The starting design is an 85-residue helical minibinder directed at a RiboL-PSP-HEPN domain-containing protein from Limnothrix.

Target sequence: MQIQSDLARYICIRIAGLIETTVRDFYTEYAESKSTQNVAKYVGHKLEKFQNPDMNKLKMLATEFSESWGQELEELEEIDRLAVTSIVKTRHSIAHGGDTSISLAIVEAYYKRVLKVLLVIQNQCDITEG

Starting binder sequence: SKKFERALKAAEEAIDALEELVNALEEDDEDLMKEIMKAFFAAFDAMGKVVKVFDPKHLKTLEKLFIKYFKVYNKYVAKVEAIHQ

A model of the two together, with the target as the first chain:
């Protein structure tokens, strides 16, 4: 139980990092494909400040690109939206020395739900081709 | 697409390499456990690259990939718990 909890907390931290980098990559690629180099560079630079993205921050960022993108994120199932926020809050708690208990089963479920959120953003950015 | 296929192959190979290390764990071998953790990180990163290039028509394939990864994770946890009994 002790080693399982430690690994679960570590994987949770890694999932939070995945959300940050994946969202930044999707929007950076979108900007590069839709705008001039100078504008895309500015967007990429601004995205470097995008950190600890709970679901509200994801919605706000999406809305900066398109009102409908923000709305589509709000229309996701509550359990999927809460998974994003829970992952980020758990990493924050662990980073500040909090005694956070989380099971591997919960982390696995969070990952699957976060994937659904990332899929919506990917489709909005039209990054479905290799 | 080719980008998805290359990322998927790399992730599958990383998970297979991870599983081989986990299967080799028989006792409290600190060096091997460190290598297993590095392999978990490498496999997680490889899966992240698949996530960045997938689309809805490949969702089932991506789900199978994650199921395999977490099965290896559960195996590792069970082995470590057995070793520390």
């Amino acid at each position: 139980m002790q080693i399982q909890s430690d690994l679960a907390r570590y994987i949770c931290i890694r999932i939070a990092g995945l959300i940050e980098t994946t969202v930044r990559d999707f929007y950076t690629e979108y900007a590069e494909s839709k705008s001039t180099q100078n504008v895309a560079k500015y967007v990429g630079h601004k995205l470097e400040k995008f950190q600890n993205p709970d679901m509200n921050k994801l919605k706000m960022l999406a809305t900066e690109f398109s009102e409908s993108w923000g709305q589509e994120l709000e229309e996701l199932e509550e359990i999927d939206r809460l998974a994003v926020t829970s992952i980020v809050k758990t990493r924050h708690s662990i980073a500040h020395g909090g005694d956070t208990s989380i099971s591997l089963a919960i982390v696995e479920a969070y990952y699957k739900r976060v994937l659904k959120v990332l899929l919506v953003i990917q489709n909005q950015c039209d990054i479905t081709e290799g | 697409s080719k980008k998805f296929e290359r990322a998927l192959k790399a992730a599958e190979e990383a998970i297979d390499a991870l599983e081989e290390l986990v299967n080799a764990l028989e006792e409290d071998d600190e060096d091997l456990m460190k290598e297993i953790m590095k392999a978990f990180f490498a496999a997680f990163d490889a899966m992240g690259k698949v996530v960045k290039v997938f689309d809805p028509k490949h969702l089932k394939t991506l789900e199978k990939l994650f199921i395999k990864y977490f099965k290896v994770y559960n195996k590792y946890v069970a082995k470590v718990e057995a070793i520390h009994q």

All structures and effects on binding are computational predictions, and none has been measured experimentally.

The binder lays its second and third helices across a mostly helical face of the target. From helix 2, F44 rests against target R14, I15, L18 and Y111, while D45 and K52 form salt bridges with target R14 and D25, respectively. The connecting loop reaches target L119, Q122 and T128, and helix 3 runs past target L115, Y111 and L104 toward I3. Each design below makes one or two swaps in the template, meaning the best design up to that point.

## Design 1: F44->W

Binder F44, lying among target R14, I15, L18 and Y111, becomes tryptophan. The swap is expected to hurt binding. The model finds no reliable placement for the binder, possibly because the double ring is too large for this site.

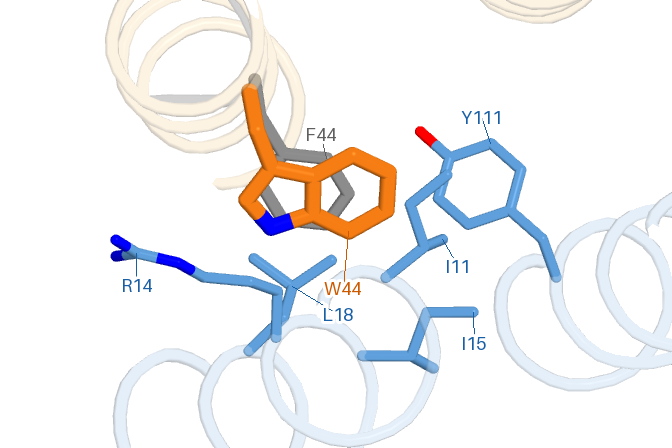
F44->W is shown with target I11, R14, I15, L18 and Y111, with the old side chain in gray, the new one in orange and target residues in blue. Throughout, dashed lines are the polar contacts of just the one model drawn; some don't hold up in repeat predictions, and the text doesn't count them.

## Design 2: F44->Y

Tyrosine replaces the same phenylalanine, adding a hydroxyl to the ring that meets target I15, L18 and their neighbors. This too is expected to hurt. The bound arrangement is uncertain, but burying a polar group among hydrophobic side chains would plausibly carry a cost.

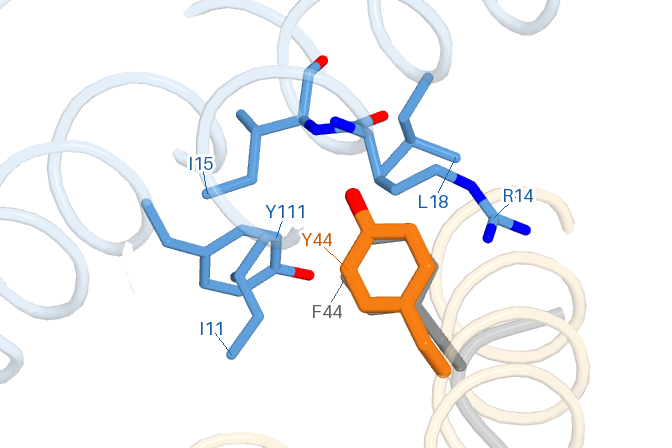
F44->Y appears among target I11, R14, I15, L18 and Y111.

## Design 3: F54->Y

In the binder's loop, F54 touches target L119 and Q122 and makes a backbone hydrogen bond to Q122. Changing it to tyrosine leaves predicted binding about the same, and the template stands. Y54 keeps the L119 contact and the hydrogen bond, which needs no particular side chain.

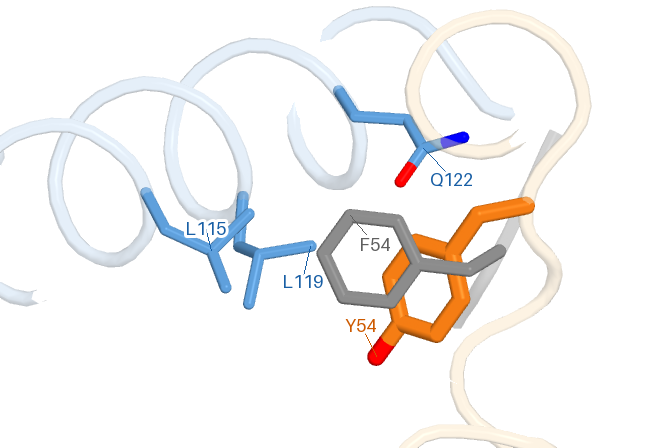
F54->Y is drawn beside target L115, L119 and Q122.

## Design 4: N74->I

N74 on binder helix 3 only grazes target L104. An isoleucine here is expected to hurt binding. No dependable complex emerges, and the marginal original contact does not explain the loss.

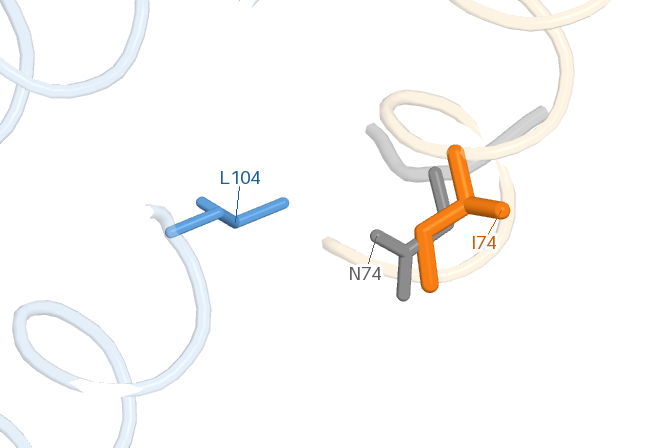
N74->I is shown next to target L104.

## Design 5: F70->Q and E81->F

Two swaps fall on binder helix 3. Glutamine replaces F70, which lies against target L104, E108 and Y111, and phenylalanine replaces E81, which skims target M1, I3 and Q4. Together they are expected to hurt. The binder cannot be placed with confidence; losing hydrophobic contact at position 70 may contribute, though neither swap is tested alone.

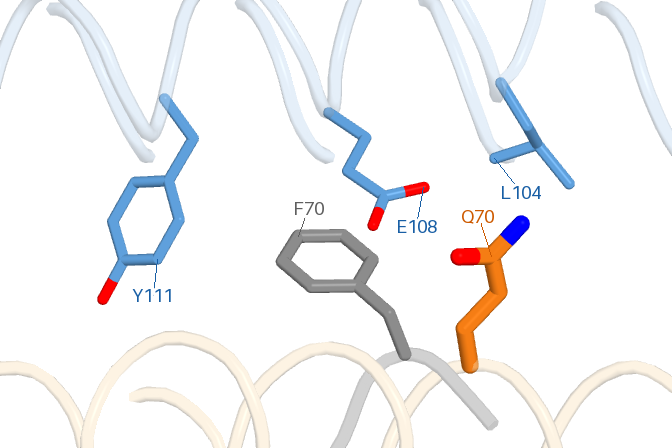
F70->Q is seen with target L104, E108 and Y111.

## Design 6: D45->F and L59->K

Binder D45, the helix 2 partner of target R14, becomes phenylalanine, and L59, on helix 3 at the fringe of target L115, becomes lysine. The pair is expected to hurt binding. The model settles on no trustworthy geometry. Removing a salt bridge or putting a charge near a leucine could each be responsible.

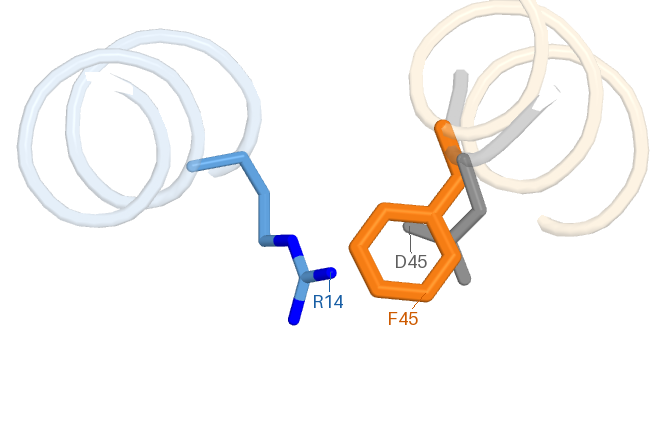
D45->F is drawn with target R14.

## Design 7: L62->M

Methionine takes the place of L62, which sits on binder helix 3 against target L115. Little change in binding is expected, so the swap is not kept. M62 makes only light contact with L115, suggesting that close packing from this position is dispensable.

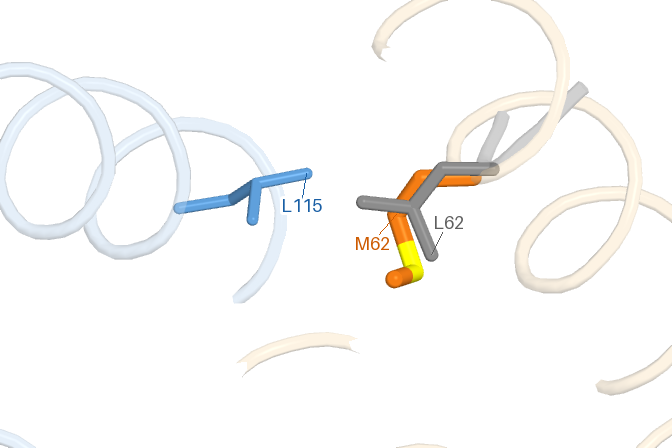
L62->M appears beside target L115.

## Design 8: P56->T

P56 opens binder helix 3 and leans on target L119. With threonine there, predicted binding is much as before, and the template is unchanged. T56 just brushes target L119 and N123, so the proline's contact probably contributes little.

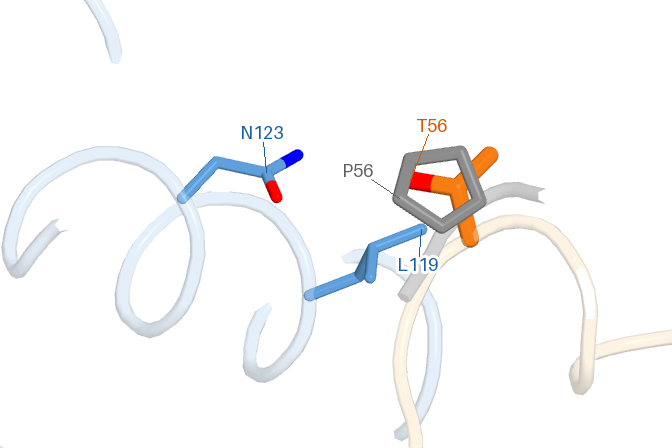
P56->T is shown near target L119 and N123.

## Design 9: F70->M

Binder F70, in contact with target L104, E108 and Y111, now becomes methionine. This swap is expected to help greatly, and the design becomes the template.

M70 keeps target L104 and reaches I11. Nearby, binder L59 settles against target L115, while binder F66 trades L115 for E108. A flexible, still hydrophobic side chain may fit between the target helices better than a rigid ring, letting helix 3 reseat.

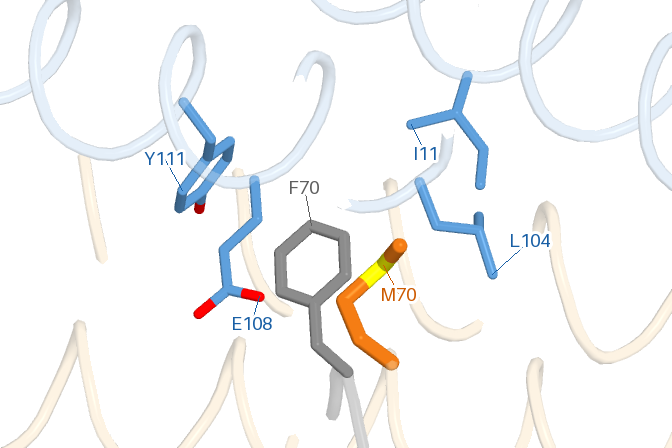
F70->M is drawn among target I11, L104, E108 and Y111.

## Design 10: Y73->A

In the new template, Y73 on binder helix 3 hydrogen-bonds to the backbone of target Q4 and A8 and touches L7 and L104. Cutting it back to alanine is expected to help by a large margin, and A73 is carried forward with M70.

A73 retains only the L104 contact, while binder M70 gains target E108. The tyrosine may have propped the helices apart, at a cost greater than its hydrogen bonds repaid.

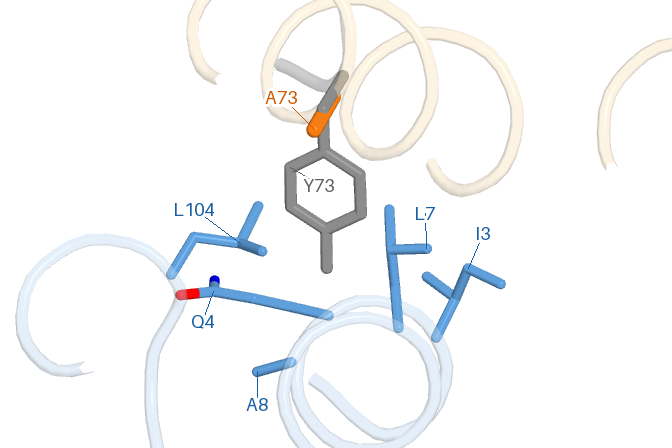
Y73->A is shown with target I3, Q4, L7, A8 and L104.

## Design 11: F44->M

Methionine replaces binder F44, which by now contacts target I11 as well as R14, I15, L18 and Y111. The change is expected to hurt. M44 has only glancing contact with I11, R14 and I15. Taken with the tryptophan and tyrosine results, this suggests a site suited to the size and flat, nonpolar shape of phenylalanine.

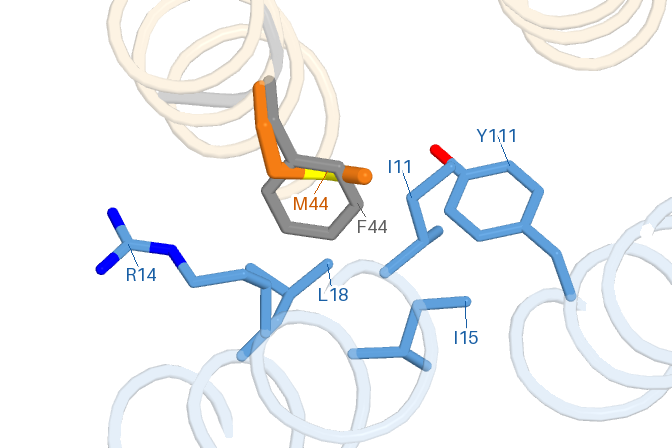
F44->M is viewed against target I11, R14, I15, L18 and Y111.

## Design 12: V77->K

Late in binder helix 3, V77 rests on target I3 and Q4. Lysine in its place is expected to hurt binding. K77 keeps Q4 and reaches target L104 but gives up I3, which a compact hydrophobic residue probably covers better than a long, charged one.

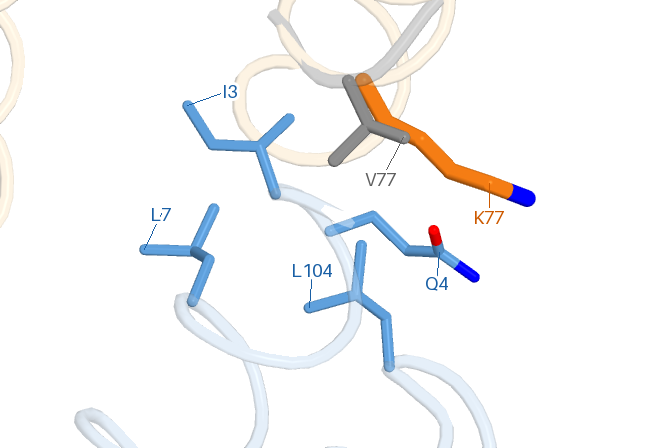
V77->K appears with target I3, Q4, L7 and L104.

## Design 13: K52->N

K52 on binder helix 2 lies along target T21 and T22, hydrogen-bonds to T21 and pairs with D25. Swapping it for asparagine is expected to hurt. N52 scarcely reaches target T22, D25, F26 and Q122, apparently lacking the length and positive charge that those interactions require.

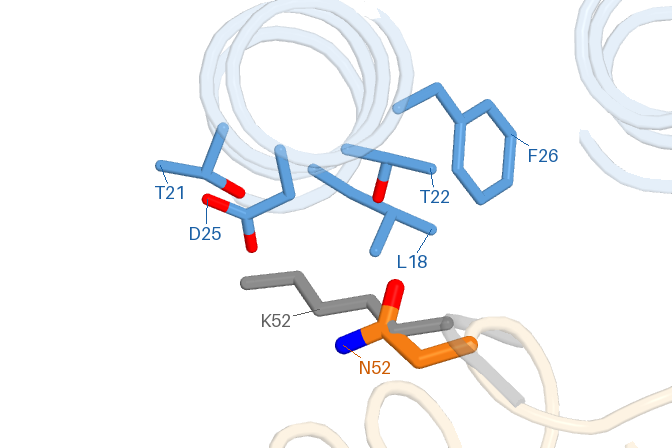
K52->N is drawn alongside target L18, T21, T22, D25 and F26.

## Design 14: Y69->Q

Glutamine replaces Y69, a binder helix 3 residue that rests against target I11. This is expected to hurt binding severely. Q69 holds no consistent contact, and binder F44, L59 and A73 lose target L18, L115 and L104, respectively. Such scattered losses suggest that the ring helps seat the whole binding face.

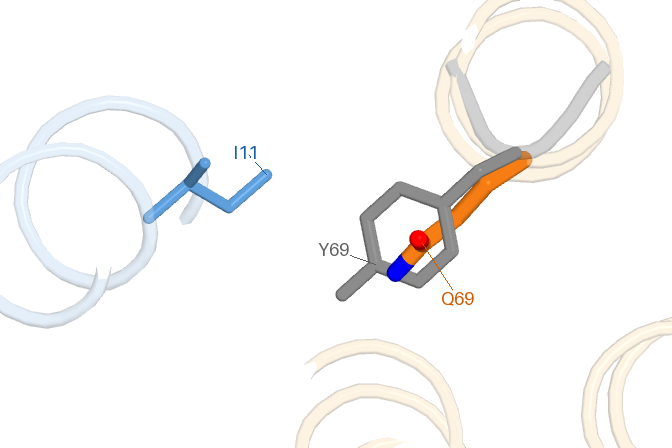
Y69->Q is shown beside target I11.

## Design 15: F41->D and D55->K

Binder F41, on helix 2 against target Y10, becomes aspartate, and loop residue D55, which has no lasting target contact in the template, becomes lysine. The combination is expected to help, and both swaps join the template.

D41 hydrogen-bonds to target Y10 and forms a salt bridge with R14, while K55 pairs with target D126. Better charge matching is a likely reason, although the gain cannot be assigned to either swap.

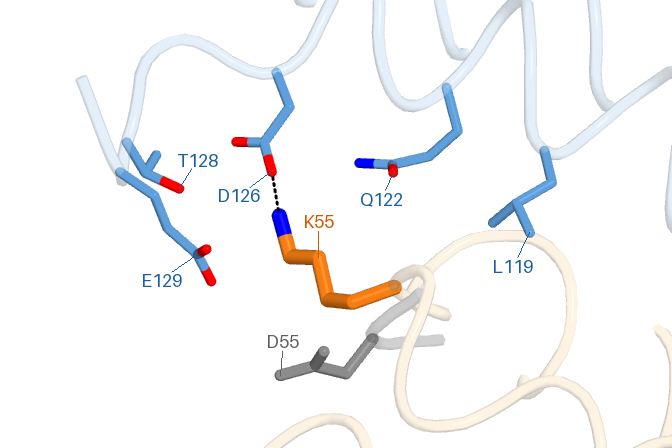
D55->K is seen with target L119, Q122, D126, T128 and E129.

## Design 16: D45->E and L59->E

Glutamate replaces both binder D45, paired with target R14, and binder L59, lying on target L115 and L119. No clear change in binding is expected, and neither swap is retained.

E45 preserves the R14 salt bridge. E59 loses L115, keeps L119 and pairs with target K116, while binder E81 gains a hydrogen bond to the backbone of target M1. The added polar contacts may simply offset the lost packing.

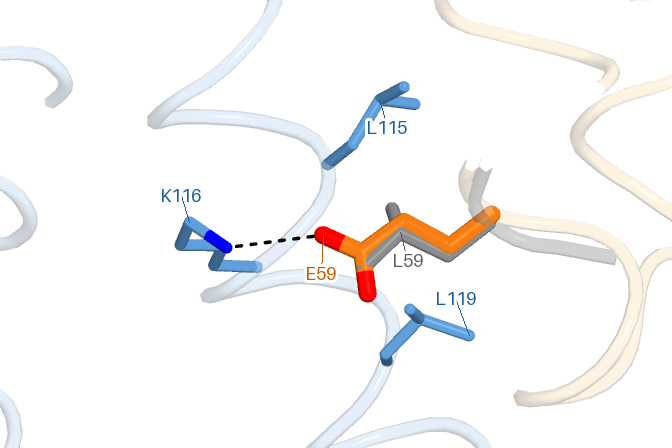
L59->E is drawn with target L115, K116 and L119.

## Design 17: D41->P

Binder D41, which engages target Y10 and R14, becomes proline. The expected effect is roughly neutral, so aspartate stays. P41 rests on Y10 without either polar interaction, and binder M37 loses target L7 and Y10. The aspartate's bonds therefore seem nonessential.

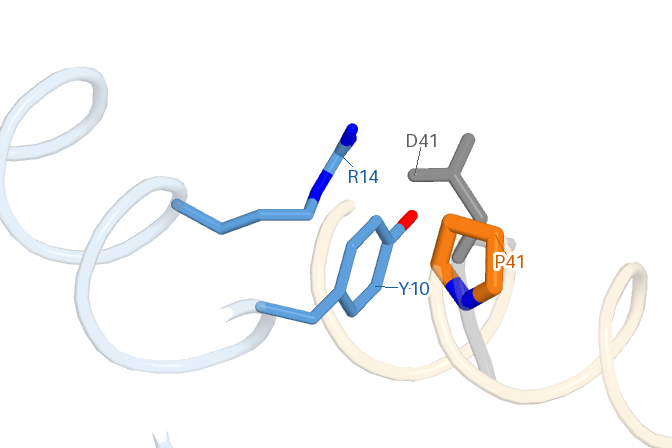
D41->P appears next to target Y10 and R14.

## Design 18: D41->W

Tryptophan replaces the same aspartate, removing its hydrogen bond to target Y10 and salt bridge with R14. Predicted binding again holds about level, and the template remains.

W41 spreads over target Y10, I11 and R14, and binder E81 hydrogen-bonds to the backbone of target M1. However, binder M37 loses target L7 and Y10, and binder D45 loses R14, so gains and losses plausibly cancel.

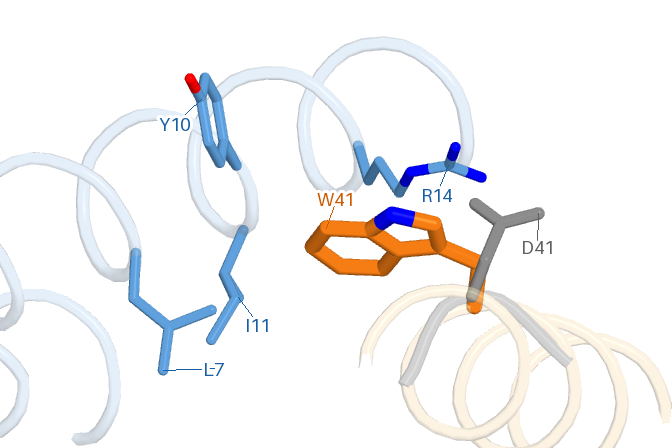
D41->W is shown among target L7, Y10, I11 and R14.

## Design 19: D41->G and F66->I

Glycine removes the binder D41 side chain from target Y10 and R14, while isoleucine replaces F66, on helix 3 against target E108 and Y111. The pair is expected neither to help nor to hurt appreciably and is not adopted.

G41 hydrogen-bonds to R14 through its backbone, I66 contacts target Y111 and L115, and binder V51 gains Y111. These substitute contacts may make up for those removed.

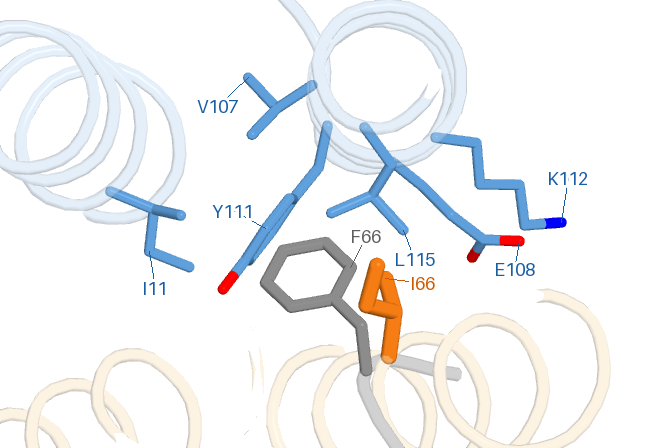
F66->I is drawn with target I11, V107, E108, Y111, K112 and L115.

## The best design and what the target favors

Design 15 ranks highest overall. It carries F41->D, D55->K, F70->M and Y73->A, and is predicted to bind far better than the starting design.

Final binder sequence: SKKFERALKAAEEAIDALEELVNALEEDDEDLMKEIMKAFDAAFDAMGKVVKVFKPKHLKTLEKLFIKYMKVANKYVAKVEAIHQ

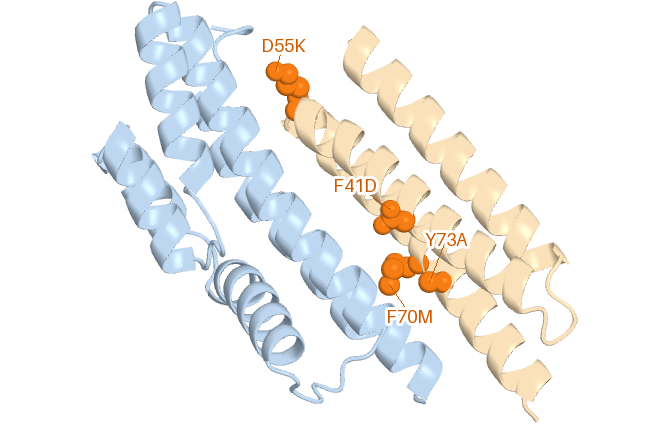
The whole final complex is shown with the target in pale blue, the binder in pale orange and the side chains that differ from the start as orange spheres.

The predictions favor a closely fitted hydrophobic center. Binder position 44 does best with phenylalanine against target R14, I15, L18 and Y111, and position 69 with tyrosine on target I11. Near target L104, less bulk is preferred: flexible methionine at 70 and small alanine at 73 each bring a large predicted gain. Compact valine at 77 suits target I3 and Q4.

Around this center, the models favor complementary charges. Binder position 52 calls for a long, positive side chain that reaches target D25, and either acid at 45 can pair with target R14. Binder K55, facing target D126, and D41 are favored as a pair, although position 41 accepts very different residues. Binder positions 54, 56 and 62 also tolerate the swaps tried.

The predictions argue against enlarging the ring at binder position 44, adding a hydroxyl to it or replacing it with a flexible chain. They also disfavor a short neutral residue at 52, glutamine at 69, isoleucine at 74, lysine at 77 and the original aromatic bulk at 70 and 73.